Side-chain changes in a nanobody designed against an anti-sigma factor antagonist

The target was an anti-sigma factor antagonist from Actinomycetota, or possibly one domain of it: MEGPQRRHGDSGDSVGELAEGRAAEIVIDTGIEPTGAPLITVSGELDSSNVASLEAAIASITAERPERLVFDLSGLRFMDSAGISALIGATGKVRDVRLREPSQAVRRVIELTGLTGVLPIGP

The starting nanobody, numbered sequentially along its chain, was: EVQLQASGGGFVQPGGSLRLSCAASGYTFSDNVIGWFRQAPGKEREFVSAINTGSFPNTYYADSVKGRFTISRDNSKNTVYLQMNSLRAEDTATYYCAPLGWYVSAVLGGDDDYWGQGTQVTVSS

Predicted starting complex, target first:
């Protein structure tokens, strides 16, 4: 009744992972940006079911102990708390982490939570 | 399993200082981002400061505490500290320590993990 109204339709966020996940699976590419820093490009939808792929890419690149790591999030349509936590984890392995073109949801979380210094957005 | 225990709160006058401690156990401390958060009565929990406990001990501060608070760690004691100087009445709150990911999850409407009782800081004349 006046209880958990926010749980109405909560299955919709994970419903159809198999049905739509095949078309919206995560794609992770690695490269080097013009400054010479490693670049991880994340495309699609990132959640707990596939975040391990991002974590593996981070671990592989950070094994070389780069000074800076850039994430291009321009192709990322959705990211939940698992995805953001993986990005936060990178800040312990690399002195300088930068996010480029995150979704509105990620921007909102960073701004609302006061974490702009933890996950800087920009060049 | 992670367990974080905040301590060191108390009553101080404006302009005073306190040092908070966050004792941790296990692997979570050594490869995590540990944050300090605070909540005043009737307000939402807010970020105060954070530190990476791994190879690069980057530190982070909310604008409201920058220059007055200093976060640090002692990995040999599995402990994170928050040195709070130049305290103001506005700093009055219950202070908690937790992995930063817990805060992000709570903000995004995910699971609301139990953060413990925290430690009370009261700044009053």
């Amino acid at each position: 009744m006046e209880g958990p109204q926010r749980r109405h339709g909560d299955s919709g966020d994970s419903v159809g992972e198999l049905a739509e996940g095949r078309a919206a699976e995560i794609v992770i590419d690695t490269g080097i940006e013009p400054t010479g820093a490693p670049l991880i490009t994340v495309s699609g939808e990132l959640d707990s079911s596939n975040v391990a792929s991002l974590e593996a890419a981070i671990a592989s690149i950070t094994a070389e102990r780069p000074e800076r790591l850039v994430f291009d999030l321009s192709g990322l349509r959705f990211m939940d708390s698992a995805g953001i936590s993986a990005l936060i984890g990178a800040t312990g392995k690399v002195r300088d982490v930068r996010l480029r073109e995150p979704s509105q949801a990620v921007r909102r979380v960073i701004e609302l939570t006061g974490l702009t210094g933890v996950l800087p957005i920009g060049p | 399993e992670v367990q974080l225990q905040a301590s060191g709160g108390g009553f101080v006058q404006p302009g005073g200082s306190l040092r908070l401690s966050c004792a941790a156990s296990g692997y979570t401390f050594s490869d995590n981002v540990i944050g300090w958060f605070r909540q005043a009565p009737g307000k939402e929990r807010e970020f105060v400061s954070a530190i990476n406990t791994g190879s690069f001990p980057n530190t982070y501060y909310a604008d409201s505490v920058k220059g007055r608070f200093t976060i640090s760690r002692d990995n040999s004691k599995n402990t994170v500290y928050l040195q709070m100087n130049s305290l103001r009445a506005e700093d009055t709150a219950t202070y908690y320590c937790a992995p930063l990911g817990w805060y992000v999850s709570a903000v995004l409407g995910g699971d609301d993990d139990y953060w413990g009782q925290g430690t009370q800081v009261t700044v009053s004349s």

All structures and outcomes described here were predicted by computer, and none was measured in an assay.

Trial 1 combined N52E in CDR2 with L100M in CDR3, and the modelled interface deteriorated sharply. The binder's N52 had hydrogen-bonded to target T91 and lain against G92, while its L100 had sat among the hydrophobic target residues I88, L115 and V118. The variant could not be placed reliably, so the effects of the new charge and the more flexible methionine could not be separated. The starting sequence remained the working design.

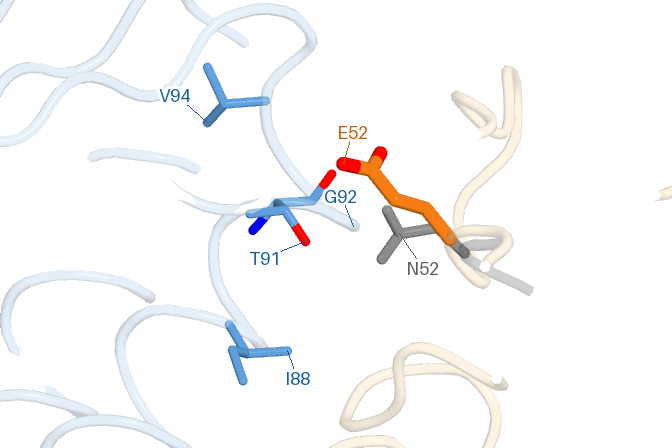
N52E, laid onto the earlier pose near target I88, T91, G92 and V94, with the old side chain gray, the new one orange and the target's residues blue. The close-ups each come from a single predicted structure, whose polar contacts are dashed; some don't hold up in repeat predictions, and the text doesn't count them.

In trial 2, F56K, N58V and S105T together came out far behind in the prediction. The binder's F56 had covered the target from G92 to R95, with a main-chain hydrogen bond to G92, and N58 had bonded to the backbone of target T91. S105 had only grazed target S81. No trustworthy complex emerged. Lysine may have been unwelcome beside target K93 and R95, and valine has no side-chain group for hydrogen bonding.

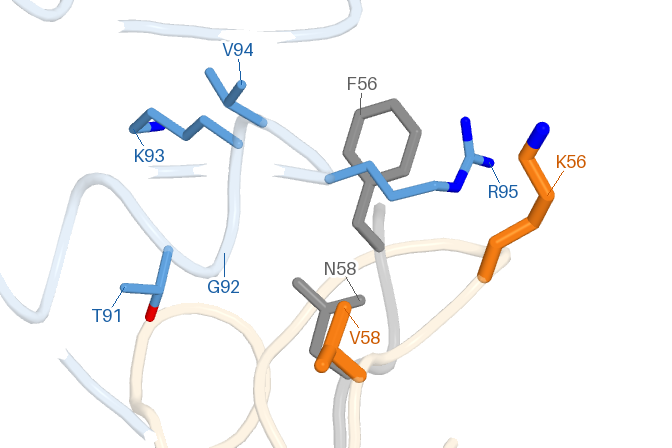
F56K and N58V, laid onto the earlier pose beside target T91 to R95.

Trial 3 made the single CDR3 change L108M, which left the modelled interaction essentially unchanged. Leucine had touched target S81 and V109. Methionine kept these and also reached S14, V15, D80 and I84, but the wider contact brought no clear gain, and the change was not kept.

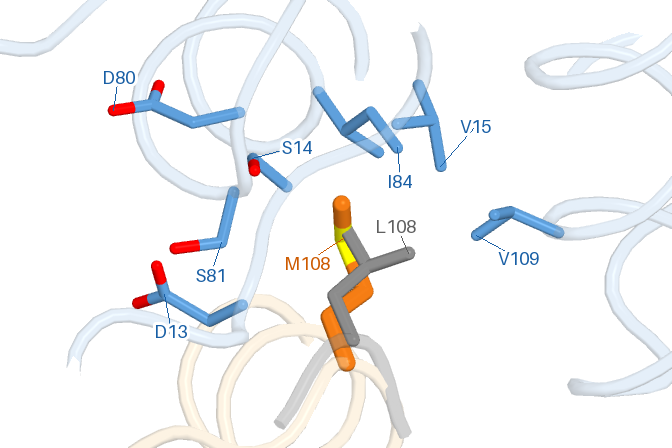
L108M among target S14, V15, D80, S81, I84 and V109.

With V107Y, in trial 4, the modelled interface improved. The binder's valine had reached only T113 of the target, whereas tyrosine lay across V109, L112 and T113. These residues form one face of a helix, and the broad ring probably covered nonpolar surface that the short valine had left exposed. Y107 entered the working design.

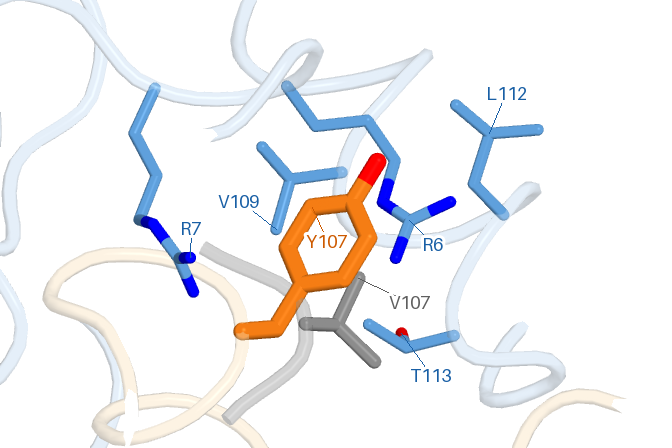
V107Y beside target V109, L112 and T113.

Trial 5 paired Y103E with S105L, and the variant was much less likely to bind, by the model. The binder's Y103 had hydrogen-bonded to the backbone of target T113 and rested against T113 and L115, while S105 had only brushed D13 and S81. The prediction settled on no dependable arrangement. Putting a carboxylate in place of a ring beside a leucine was a plausible cause, though it was not tested alone.

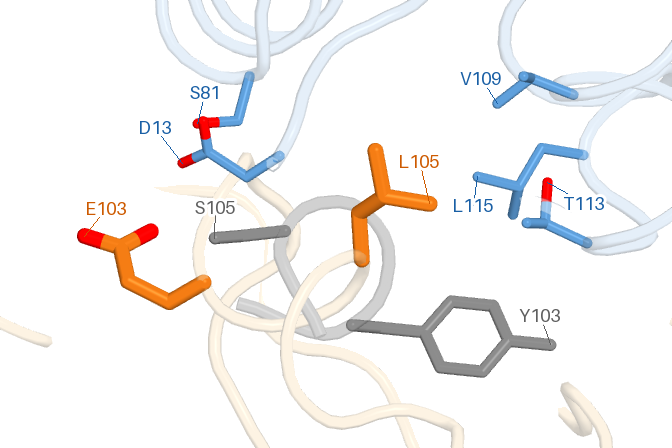
Y103E and S105L, laid onto the earlier pose near target D13, S81, T113 and L115.

Trial 6 brought together N52T, F56Y and S105L, and the modelled interaction got weaker. The binder's T52 still touched target T91 and G92 but lacked the asparagine's hydrogen bonds. Y56 kept the main-chain bond to G92, and L105 settled against target S81. Elsewhere, the binder's Y107 lost target V109 and its L108 lost S81, so the cost may have lain in either loop.

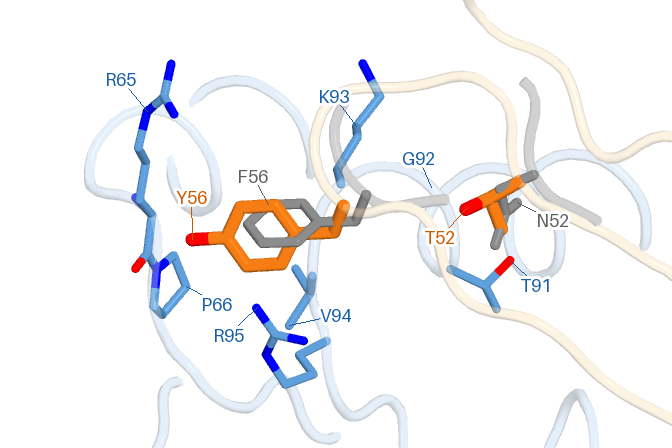
N52T and F56Y near target T91 to R95.

Y107H, the only change in trial 7, was predicted to diminish binding. Histidine still met target V109 and T113 but did not reach L112. Valine had also missed L112, which suggested that tyrosine's advantage came from a ring large enough to span this helical face.

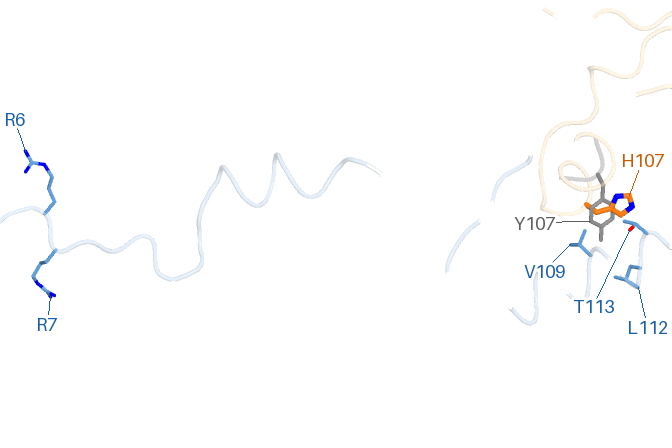
Y107H beside target V109, L112 and T113.

In trial 8, N58M, V104Y and L108E came out well behind in the prediction, with no credible placement of the binder. N58 had bonded to the backbone of target T91, V104 had rested on I84, and L108 had touched D13, S14, V15, S81 and V109. Methionine removed a polar amide, tyrosine may have crowded I84, and glutamate brought negative charge near D13. Any of these could have contributed.

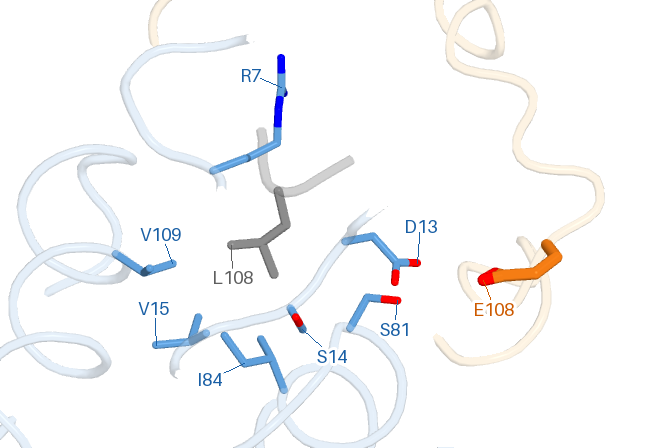
L108E, laid onto the earlier pose among target D13, S14, V15, S81 and V109.

Trial 9 introduced S105K and G109S in CDR3, and binding was predicted to get a boost. The binder's K105 leaned against target S81, which serine had only skimmed, while its S109 stayed as marginal to target G12 and D13 as glycine had been. In CDR2, N58 gained a hydrogen bond to the backbone of target V94. Lysine may have suited the nearby acidic residues, although no salt bridge appeared, and serine may have steadied the loop. Neither could be credited alone, and both joined the working design.

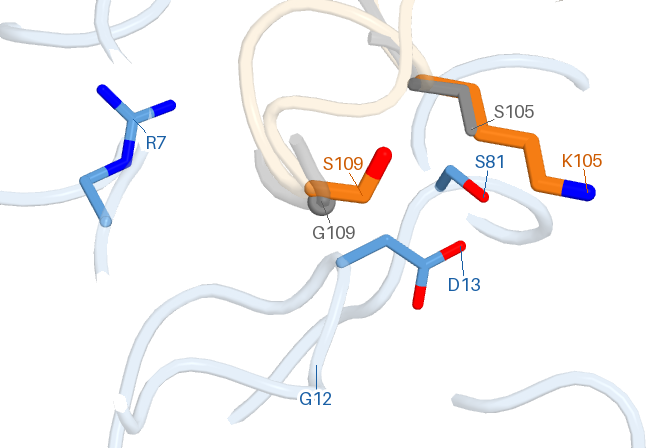
S105K and G109S near target G12, D13 and S81.

Trial 10 tested Y103N, and the modelled interface deteriorated severely. Asparagine preserved the hydrogen bond to the backbone of target T113 but lost the ring's packing against T113 and L115. The binder's framework residue F47 also lost L115, and a new contact between its V104 and target T113 did not compensate. The ring's nonpolar bulk therefore seemed essential, in keeping with the result for the variant containing Y103E.

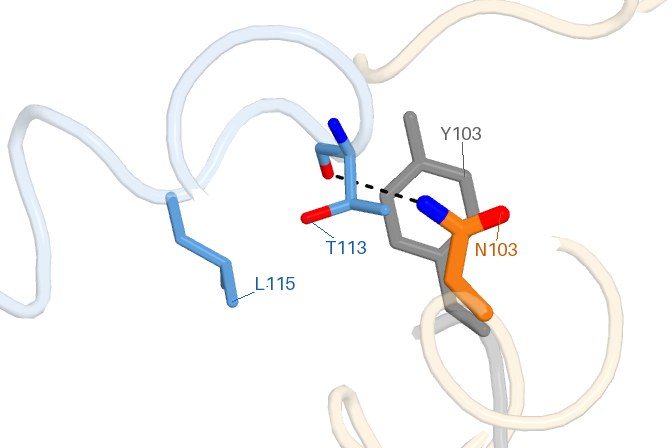
Y103N beside target T113 and L115.

L100M on its own, in trial 11, made the modelled interaction much weaker. Methionine held on to target I88 and L115 but lost V118, and the binder's F47 and Y103 both came away from L115. Branched leucine apparently fitted this hydrophobic cluster in a way that also supported its neighbours. This change could have been enough to account for trial 1, which left the effect of N52E unknown.

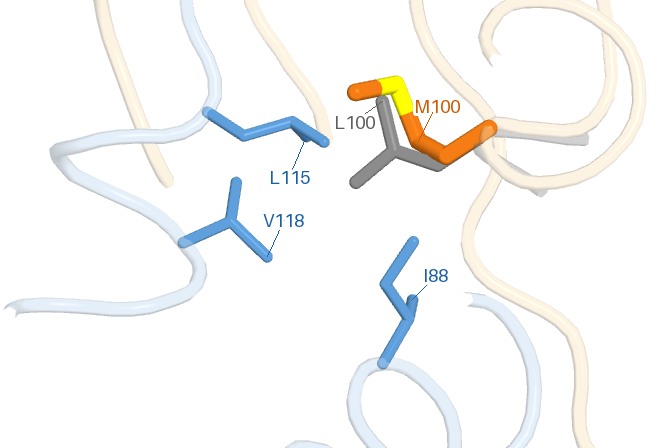
L100M among target I88, L115 and V118.

Trial 12 returned to L108M, now alongside Y107, K105 and S109, and the prediction stayed about level. Methionine kept the leucine's contacts with target D13, V15, S81 and V109 and added S14, D80 and I84. The exchange that had been so costly at binder position 100 was tolerated here, but it was not adopted.

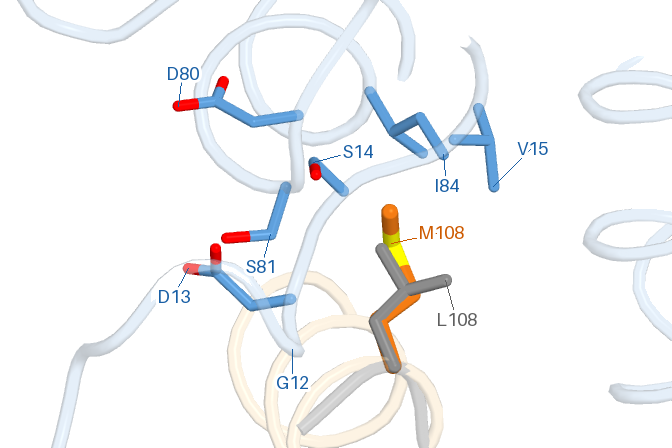
L108M near target D13, S14, V15, D80, S81 and I84.

In trial 13, F56Y with N58Q left the binder less likely to bind, by the model. Y56 lay along target K93, V94 and R95 but lost the main-chain bond to G92. N58 had hydrogen-bonded to the backbone of target T91, V94 and R95, whereas the longer glutamine kept only the bond to R95. Its extra methylene may have put the amide out of register, though the tyrosine's share could not be separated.

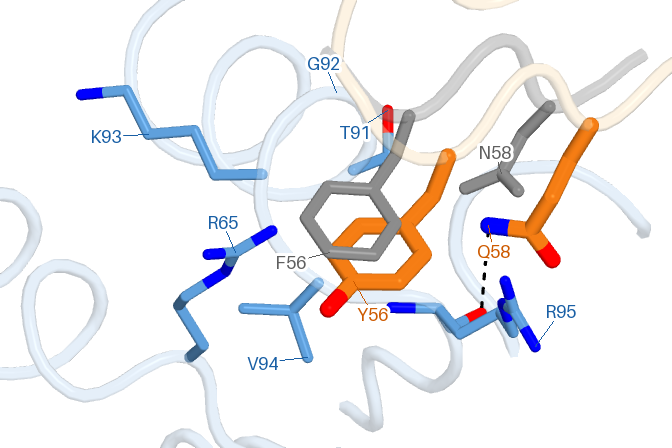
F56Y and N58Q along target T91 to R95.

Trial 14 combined N52D, L100F and S109P, and was predicted to diminish binding greatly. The variant had no well-defined position on the target. Before the changes, the binder's N52 had bonded to target T91, L100 had nestled among I88, L115 and V118, and S109 had lightly met G12 and D13. A rigid phenyl ring may have fitted poorly where even methionine was costly, but the new charge or the proline's backbone constraint could also have mattered.

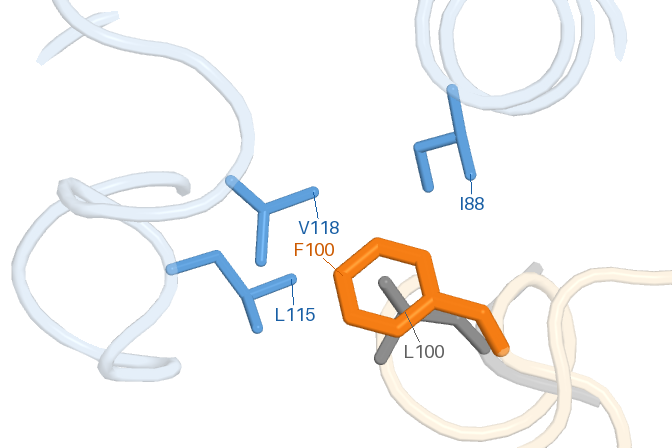
L100F, laid onto the earlier pose among target I88, L115 and V118.

P57V and L108M, in trial 15, came out about even with the working design. The binder's P57 had made no consistent contact, and valine only brushed target R95. M108 gained target D80 and I84 while giving up D13 and V15. The binder also shifted: V104 reached target I88, but N52 lost its hold on T91 and G92, and F56 lost its main-chain bond to G92. Gains and losses may have cancelled, and the pair was not kept.

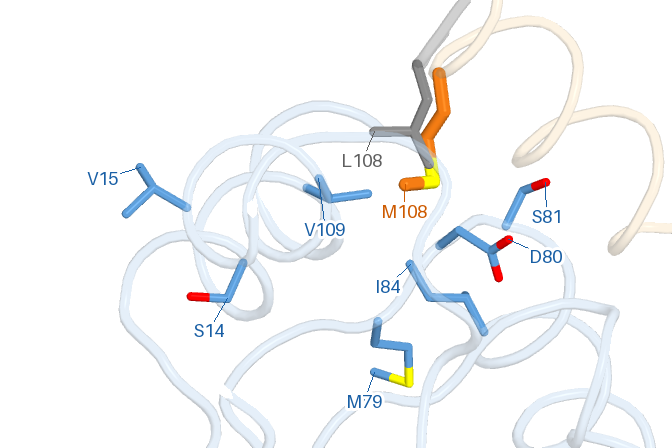
L108M near target D80, S81, I84 and V109.

Trial 16 made N52A together with P57V and L108M, and came out ahead in the prediction. Alanine rested against target T91 without the asparagine's hydrogen bond, and the binder's S55 gained a main-chain bond to target G92 and contact with K93. V57 made no lasting contact, and M108 met the same residues as in trial 15. Only N52A distinguished the two variants, so it accounted for the gain in this background. A side chain smaller than asparagine or threonine may have let CDR2 settle closer to the target. All three changes entered the working design.

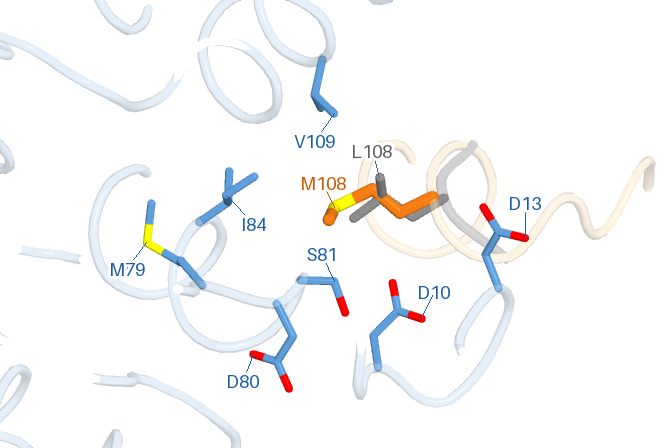
L108M beside target D80, S81, I84 and V109.

In trial 17, S55T, F56Y and N58R weakened the modelled interaction. T55 kept the main-chain bond to target G92 but lost the serine's contacts with R65 and K93. Y56 also kept its bond to G92 but no longer touched R95. R58 exchanged the asparagine's bonds to the backbone of target T91 and V94 for one to R95, and the binder's A52 lost T91. The larger side chains seemed to loosen the fit of CDR2, though none could be singled out.

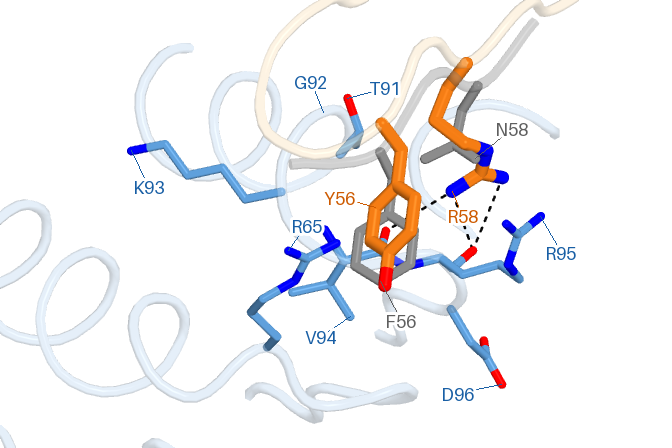
S55T's companion changes, F56Y and N58R, along target T91 to R95.

The best design overall was that of trial 16, carrying N52A, P57V, S105K, V107Y, L108M and G109S. It came out far ahead of the start in the prediction, with a confidently modelled interface. Its sequence was: EVQLQASGGGFVQPGGSLRLSCAASGYTFSDNVIGWFRQAPGKEREFVSAIATGSFVNTYYADSVKGRFTISRDNSKNTVYLQMNSLRAEDTATYYCAPLGWYVKAYMSGDDDYWGQGTQVTVSS

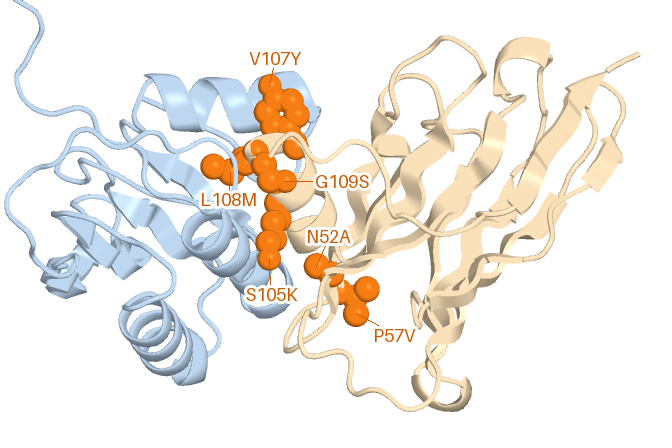
The whole final complex, with the target pale blue, the binder pale orange and the side chains that differ from the start as orange spheres.

The predictions favored a closely fitted hydrophobic centre over target I88, L115 and V118. That meant leucine at binder position 100 and tyrosine at 103, the latter packing against target T113 as well as bonding to its backbone. The binder's V33, F47 and Y60 surrounded this centre but were never varied. On the helical face of target V109, L112 and T113, tyrosine at binder position 107 was preferred to valine or histidine. Near target S81 and I84, the favored binder had valine at 104 and tolerated either leucine or methionine at 108. Its K105 and S109 were supported only as a pair.

Along target T91 to R95, the predictions favored hydrogen bonds to the backbone, made by the main chain of the binder's S55 and F56 and by the short amide of N58, with a small alanine at 52 in the presence of V57 and M108. The clearest changes to avoid were methionine at binder position 100, asparagine at 103 and histidine at 107. Acidic residues at 52, 103 or 108, tyrosine at 56 and replacements for N58 appeared only in combinations that fell behind, so the case against each was less certain. Touching more of the target did not by itself improve predicted binding.